User: What surface does this minibinder cover on its target, L-threonylcarbamoyladenylate synthase from a Nitrososphaerales archaeon?

Target: MRPIKIMECASEEAIKEAARVVSQGGLVVYPTDTVYGLGCDPFNGNAVDRIFKVKGRPSRPMPILVSSIERAEQLVELGKVGAVLASKFWPGALTIVAPIKVNISLPENLTCGFKTLGVRVPNHNCALKLIGGAGGFLVGTSANRSGEKPSLTVEEAVNSLQQSVDIYLDGGRVMLGRESTVLDISREEPVVVREGAISKETIFGVLRSVGLI

Starting binder: MKVLSYELFEQEYIDDEGSDYALIYLEDENGKEYIVIIYQYNDKEIGLILFSKDFKILKQKRKKIPKKLKFDEENIEFLKEQAIELLKEYQQ

Predicted starting complex, target first:
Amino acid sequence: MRPIKIMECASEEAIKEAARVVSQGGLVVYPTDTVYGLGCDPFNGNAVDRIFKVKGRPSRPMPILVSSIERAEQLVELGKVGAVLASKFWPGALTIVAPIKVNISLPENLTCGFKTLGVRVPNHNCALKLIGGAGGFLVGTSANRSGEKPSLTVEEAVNSLQQSVDIYLDGGRVMLGRESTVLDISREEPVVVREGAISKETIFGVLRSVGLI
Amino acid sequence: MKVLSYELFEQEYIDDEGSDYALIYLEDENGKEYIVIIYQYNDKEIGLILFSKDFKILKQKRKKIPKKLKFDEENIEFLKEQAIELLKEYQQ
Repeated sequence: MRPIKIMECASEEAIKEAARVVSQGGLVVYPTDTVYGLGCDPFNGNAVDRIFKVKGRPSRPMPILVSSIERAEQLVELGKVGAVLASKFWPGALTIVAPIKVNISLPENLTCGFKTLGVRVPNHNCALKLIGGAGGFLVGTSANRSGEKPSLTVEEAVNSLQQSVDIYLDGGRVMLGRESTVLDISREEPVVVREGAISKETIFGVLRSVGLI
Repeated sequence: MKVLSYELFEQEYIDDEGSDYALIYLEDENGKEYIVIIYQYNDKEIGLILFSKDFKILKQKRKKIPKKLKFDEENIEFLKEQAIELLKEYQQ
């Protein structure tokens, strides 16, 4: 039984090691503004499979956390609605589900064959440094087994996932303690998939204020 | 085609994929086995994904529903019907 590897996320060494783990198809737990994330290289189908095995359920579509709006636009068509939402809420707790760009190839077990993808720029320095060090893209799902509470500390994530994760980054207690809000803009009108840390009233208020709805 | 078994999951906490779901285990006319996950995508839609026995994704869709679905014994026959429909669509 290998020891559990936990590193302080403020350390430059910790970020480099976690990015190396990701580049080799490994799993990382990392703090975000919302909850602790469980991530891997989103272009590595075997790593994505490991995420679902660790969480204890079959695949469902997962979002990709990105280091910037420019990285999000490499993956998806944000359009005018998406650009306004990104400018107002990113970095932050809004996941935008948008159409995947035609020339982007992602593993089927990540997208589950759907033509849309959730993307978010998280508001956490450790998360941003890790995502950047990993090439700009990182899977982001909650760091817990399916059916358990989202992890708000690295200790909670370790208690849930134990040796199934290759490295844990400790950033203390997360700020928000709720998952991101998920908005699907791939259709003619925006649809709330999940109301999380940002209220739908706030999101639609912004869109109305600029005449997009 | 027939349903071999099912599992209903109530999720108390919202995670990134975050909703109640069902696993429906199917067998086709040749005895080949499949798994369907059905989950609440939003208040007006469910998501469905068909897997092989070894969890390879074979087909998926989202389906409009008149109102948010409870994933319980009252609705299990509807869920079974949706799973069978998805398998039939895949095999066409």

Reply: Mostly loops, with some strand surface. The binder's sheet lies against the target loops carrying P58 to R60 and C112 to F114, and reaches the target strands at D184, V191 and V193. An acidic binder loop, Y13 to E17, meets a basic region that includes target R57, R60, K149 and R194. All structures and binding effects here are computed, not measured.

Each trial is compared with the reference, the best design so far, which is initially the starting binder.

User: Assuming the Y41F variant were built, would it beat the reference at binding the target?

Reply: Probably not; it is predicted to fall far short. Binder Y41, on strand 3, hydrogen-bonds to target D184 and rests against V193. Phenylalanine keeps the ring but lacks the hydroxyl, and the variant has no reliable bound arrangement. That suggests the hydrogen bond matters.

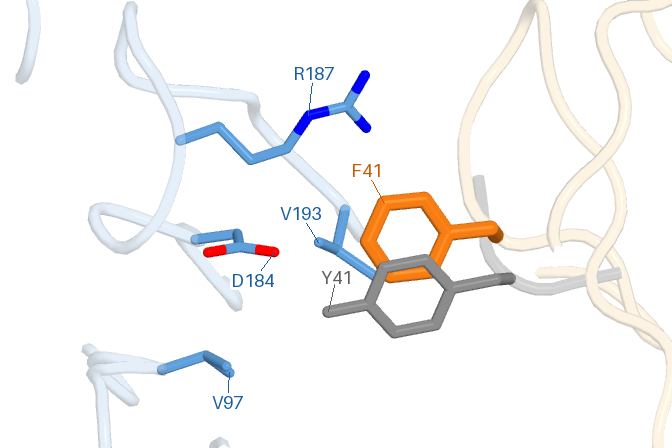
Y41F beside target V97, D184, R187 and V193, with the old side chain gray, the new one orange and target residues blue. The close-ups each come from a single predicted structure, whose polar contacts are dashed; the text follows the consensus of the predictions, so the two can differ.

User: If I49Q went into the binder, would the complex be more or less stable?

Reply: Much less stable, by prediction. Binder I49, on strand 4, sits against target C112 and F114. With glutamine the binder cannot be placed with confidence, plausibly because a polar amide suits this hydrophobic patch poorly.

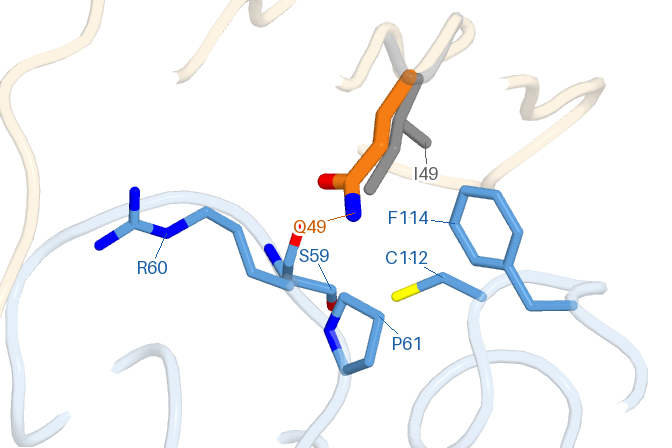
I49Q laid onto the reference pose, with target S59, R60, P61, C112 and F114.

User: Rate I37V: helps, hurts, or neutral?

Reply: Neutral, as modelled. On binder strand 3, the smaller valine keeps isoleucine's contact with target R60 and also meets P58, while binder I57 loses touch with target N109. The extra carbon seems dispensable, and the reference stays unchanged.

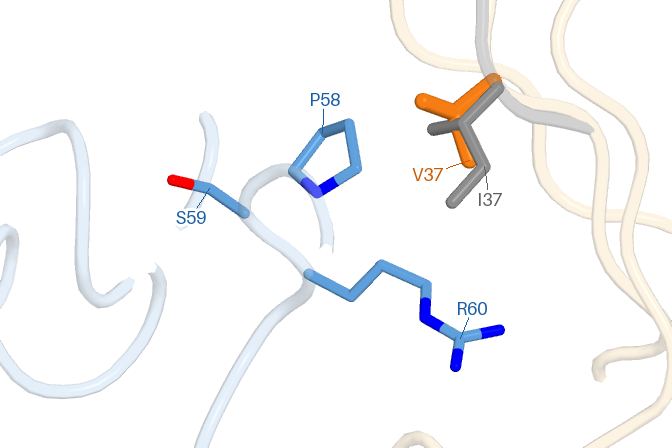
I37V with target P58, S59 and R60.

User: I'm thinking about F55I for the binder. Worth it?

Reply: Not for binding; no change is expected. Either side chain at this loop position leans on target P58, so an aromatic ring appears unnecessary. Among the shifts elsewhere, binder E7 replaces E17 in a salt bridge to target R57.

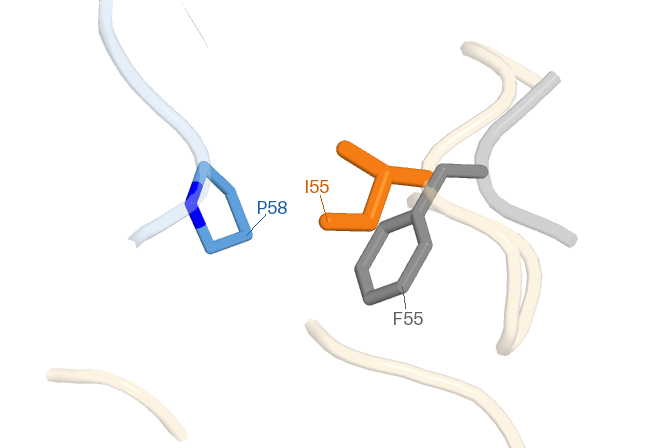
F55I next to target P58.

User: What happens to binding in the I49E variant?

Reply: It likely drops sharply. Glutamate puts a charge where isoleucine covers target C112 and F114, and no dependable complex emerges. Since uncharged glutamine also fares badly, the loss of nonpolar packing is the likely shared cause.

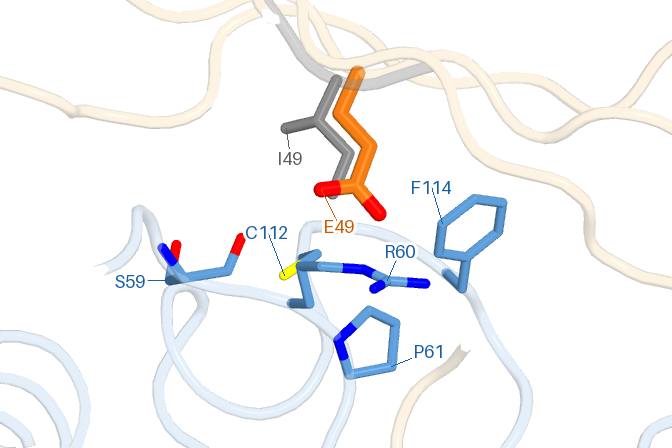
I49E among target S59, R60, P61, C112 and F114.

User: Would an L48F variant outdo the reference?

Reply: Probably not; they'd be about even. Binder position 48 neighbors I49 on strand 4, but leucine and phenylalanine both only graze target F114. Adjacent strand residues usually point opposite ways, which may be why the larger ring finds no additional partner.

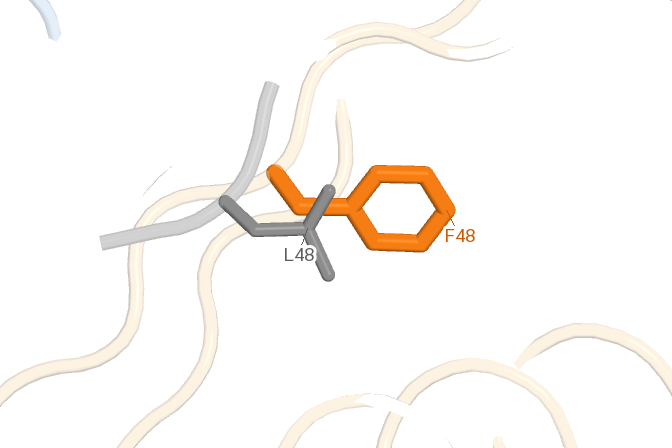
L48F, with no target residue near enough to draw.

User: With D15M, would the complex be more or less stable?

Reply: About equally stable, in the prediction. In the binder loop, D15 forms a salt bridge to target R57 and a backbone hydrogen bond to R194. Methionine instead settles against target T32, V35 and G140, while binder E7 pairs with target R57. The new contacts may offset the lost ones.

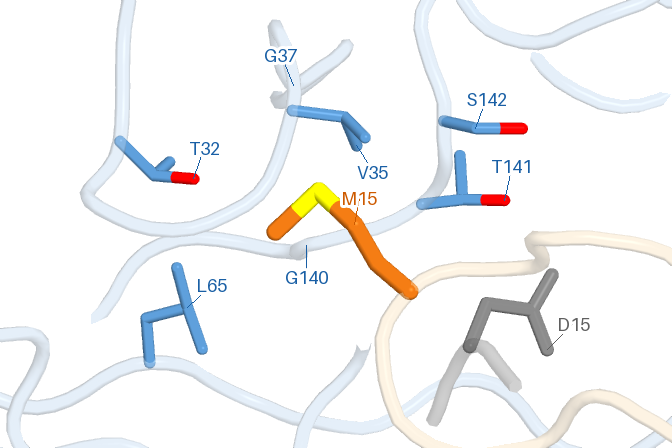
D15M with the old binder laid onto the new pose, near target T32, V35, G140 and T141.

User: Does Y13F help, hurt, or make no difference?

Reply: No real difference is predicted. This binder loop residue lies against target K149 and P150 with either ring, and phenylalanine also reaches E179. Unlike Y41, this tyrosine shows no hydrogen bond to the target, so its hydroxyl looks expendable.

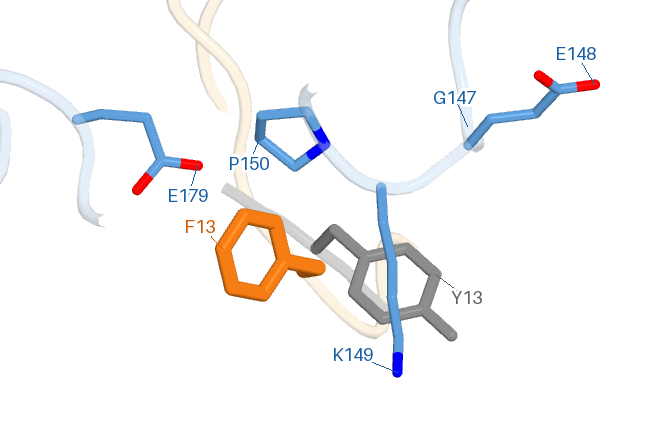
Y13F beside target K149, P150 and E179.

User: Is I14V worth making?

Reply: Not for binding, which is expected to hold level. Binder I14, in the same loop, rests on target R194, whereas valine only brushes P150 and E179. That side-chain contact with the arginine apparently contributes little.

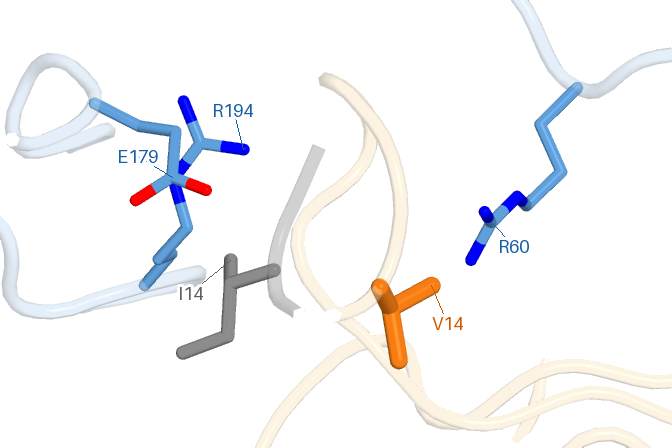
I14V with target R60, E179 and R194.

User: What does Y41H do to binding?

Reply: It likely goes down a long way. Tyrosine's contacts with target D184 and V193 give way to an uncertain placement of the binder. Histidine can donate a hydrogen bond, but it is shorter and may not reach the aspartate.

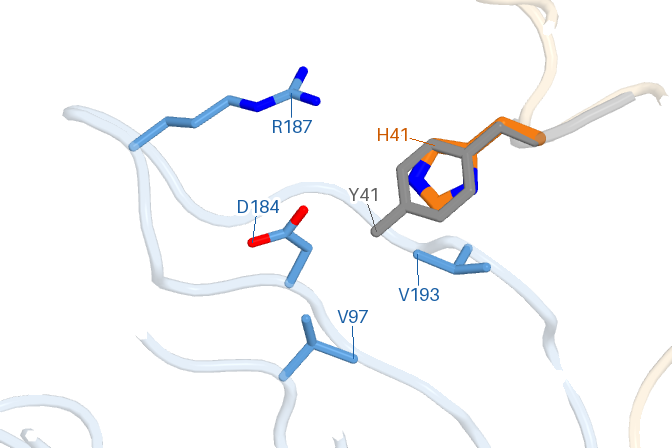
Y41H laid onto the reference pose, with target V97, D184, R187 and V193.

User: If Y41V were built, would it beat the reference?

Reply: Probably not; it is predicted to trail far behind, again without a well-defined complex. Valine has neither a ring to lay on target V193 nor a donor for D184. All three replacements lack a hydroxyl at tyrosine's reach, the simplest explanation for their results.

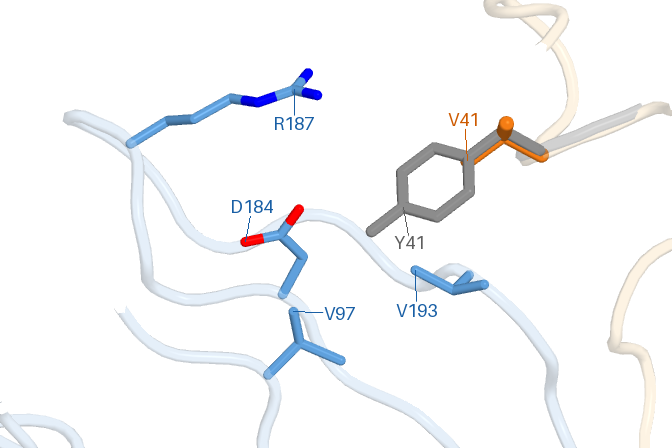
Y41V laid onto the reference pose, near target D184 and V193.

User: Would D15R make the complex more or less stable?

Reply: Far less stable, as computed. The aspartate that pairs with target R57 becomes positive, and no convincing binding mode remains. Because methionine is tolerated here, the trouble is probably a long cation entering a basic region, more than the loss of the acid.

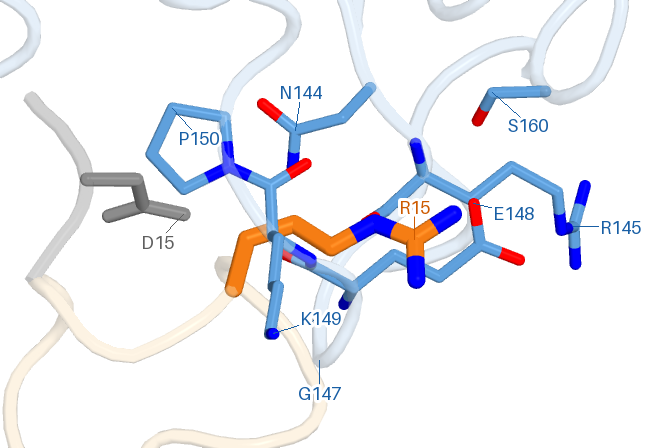
D15R laid onto the reference pose, near target N144, R145, E148 and K149.

User: How would you rate Q11H: helpful, harmful, or neutral?

Reply: Likely neutral. In the binder loop, Q11 only skims target R60, S146 and G147, while histidine sits more closely on G147. Elsewhere, binder F9 gains contacts and L23 and F51 lose some, with no apparent net benefit. The starting binder remains the reference.

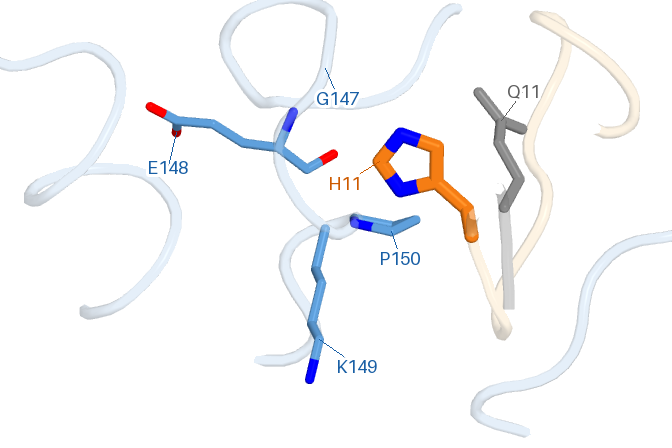
Q11H with the old binder laid onto the new pose, beside target G147 to P150.

User: I'm considering F51H. Worth it?

Reply: Probably, yes. A gain in binding is predicted. On binder strand 4, F51 lies against target P58 and S59. Histidine gives up the proline but stays on S59 and hydrogen-bonds to it, so a polar ring seems a better match for the serine.

The binder loop also adjusts, which may contribute: Q11 hydrogen-bonds to target R60, and binder I14 takes over from D15 in the backbone bond to target R194. F51H is carried forward in the new reference.

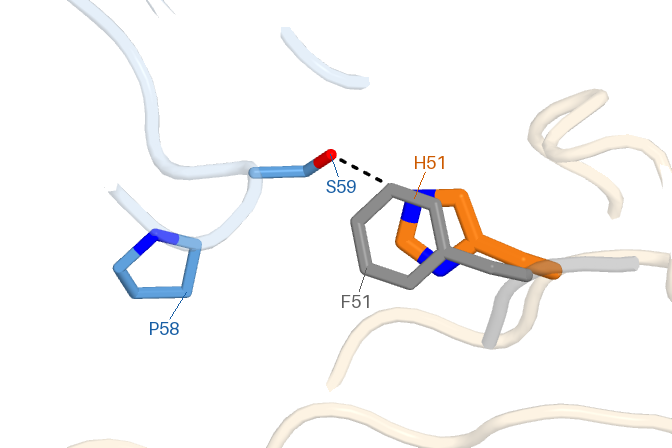
F51H beside target P58 and S59.

User: What happens to binding when E17D is added?

Reply: It likely stays put. In the reference, binder loop residue E17 touches target P61. Aspartate instead forms salt bridges to target K55 and R57, bonds through its backbone to R60 and meets S146. However, binder Q11 loses its hydrogen bonds to target R60 and S146, among other exchanges, so gains and losses may cancel. E17 stays.

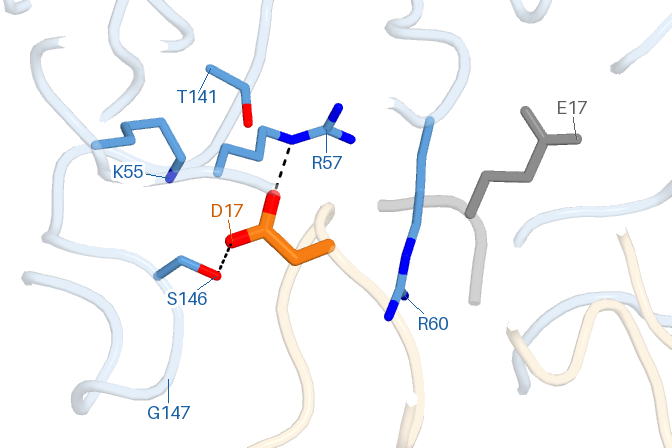
E17D with the old binder laid onto the new pose, near target K55, R57, R60 and S146.

User: Assuming E45K were built, would it bind better than the reference?

Reply: Probably not; predicted binding is far worse. Binder E45, on strand 4, forms a salt bridge with target R187, and with lysine there is no trustworthy docked structure. Binder R62 already lies near that arginine, so the mutation plausibly leaves a cluster of repelling positive charges.

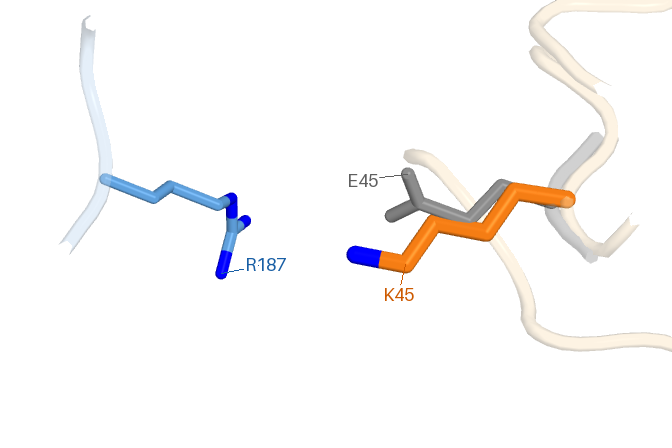
E45K next to target R187.

User: If L48V went in, would the complex be more or less stable?

Reply: More stable, by prediction, so the mutation is kept. Leucine only grazes target F114, and valine makes no lasting target contact, so its own contacts don't explain the gain. Elsewhere, binder D15 adds packing and a backbone hydrogen bond with target R57, and binder I49 reaches target S59. Beta-branched valine may support strand 4 better than leucine or phenylalanine, though that is conjecture.

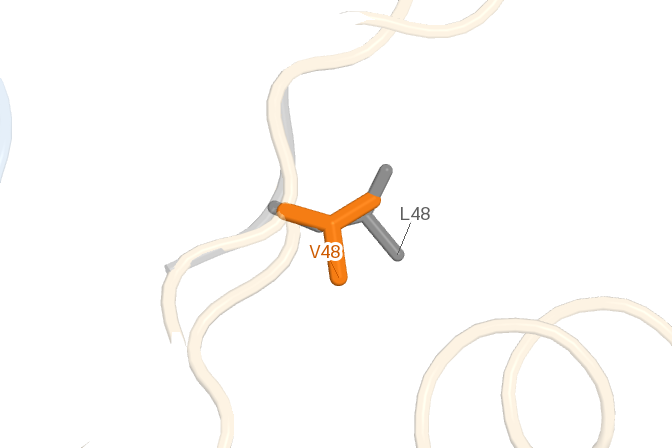
L48V, with no target residue within drawing distance.

User: Which design comes out best overall?

Reply: The F51H/L48V binder, which is predicted to bind far better than the start.

Final binder: MKVLSYELFEQEYIDDEGSDYALIYLEDENGKEYIVIIYQYNDKEIGVILHSKDFKILKQKRKKIPKKLKFDEENIEFLKEQAIELLKEYQQ

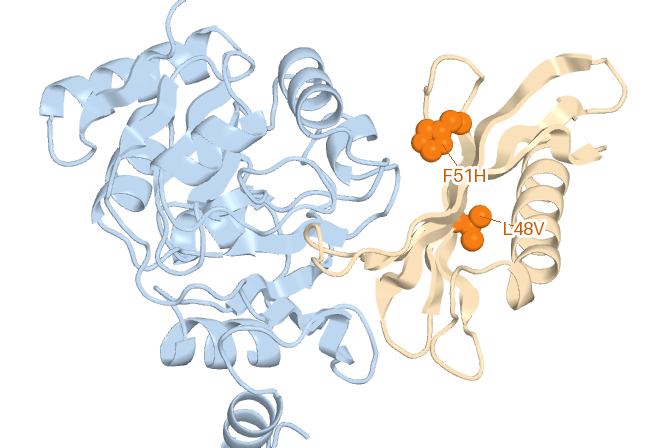
The final complex, with the target pale blue, the binder pale orange and the F51H/L48V side chains as orange spheres.

User: So what does this target want from a binder?

Reply: The predictions favor tyrosine at binder position 41 for target D184 and V193, a nonpolar side chain such as isoleucine at 49 for target C112 and F114, and an acid at 45 opposite target R187. They also favor histidine at binder position 51, hydrogen-bonding to target S59, and, alongside it, valine at 48.

The binder's acidic loop complements target K55, R57 and R60, but its contacts rearrange readily, and extra salt bridges need not improve predicted binding. Binder positions 11, 13, 14, 17, 37 and 55 accept the modest substitutions tried, without gain. The predictions argue against replacing binder Y41, putting a polar or charged residue at 49, or introducing positive charge at 15 or 45.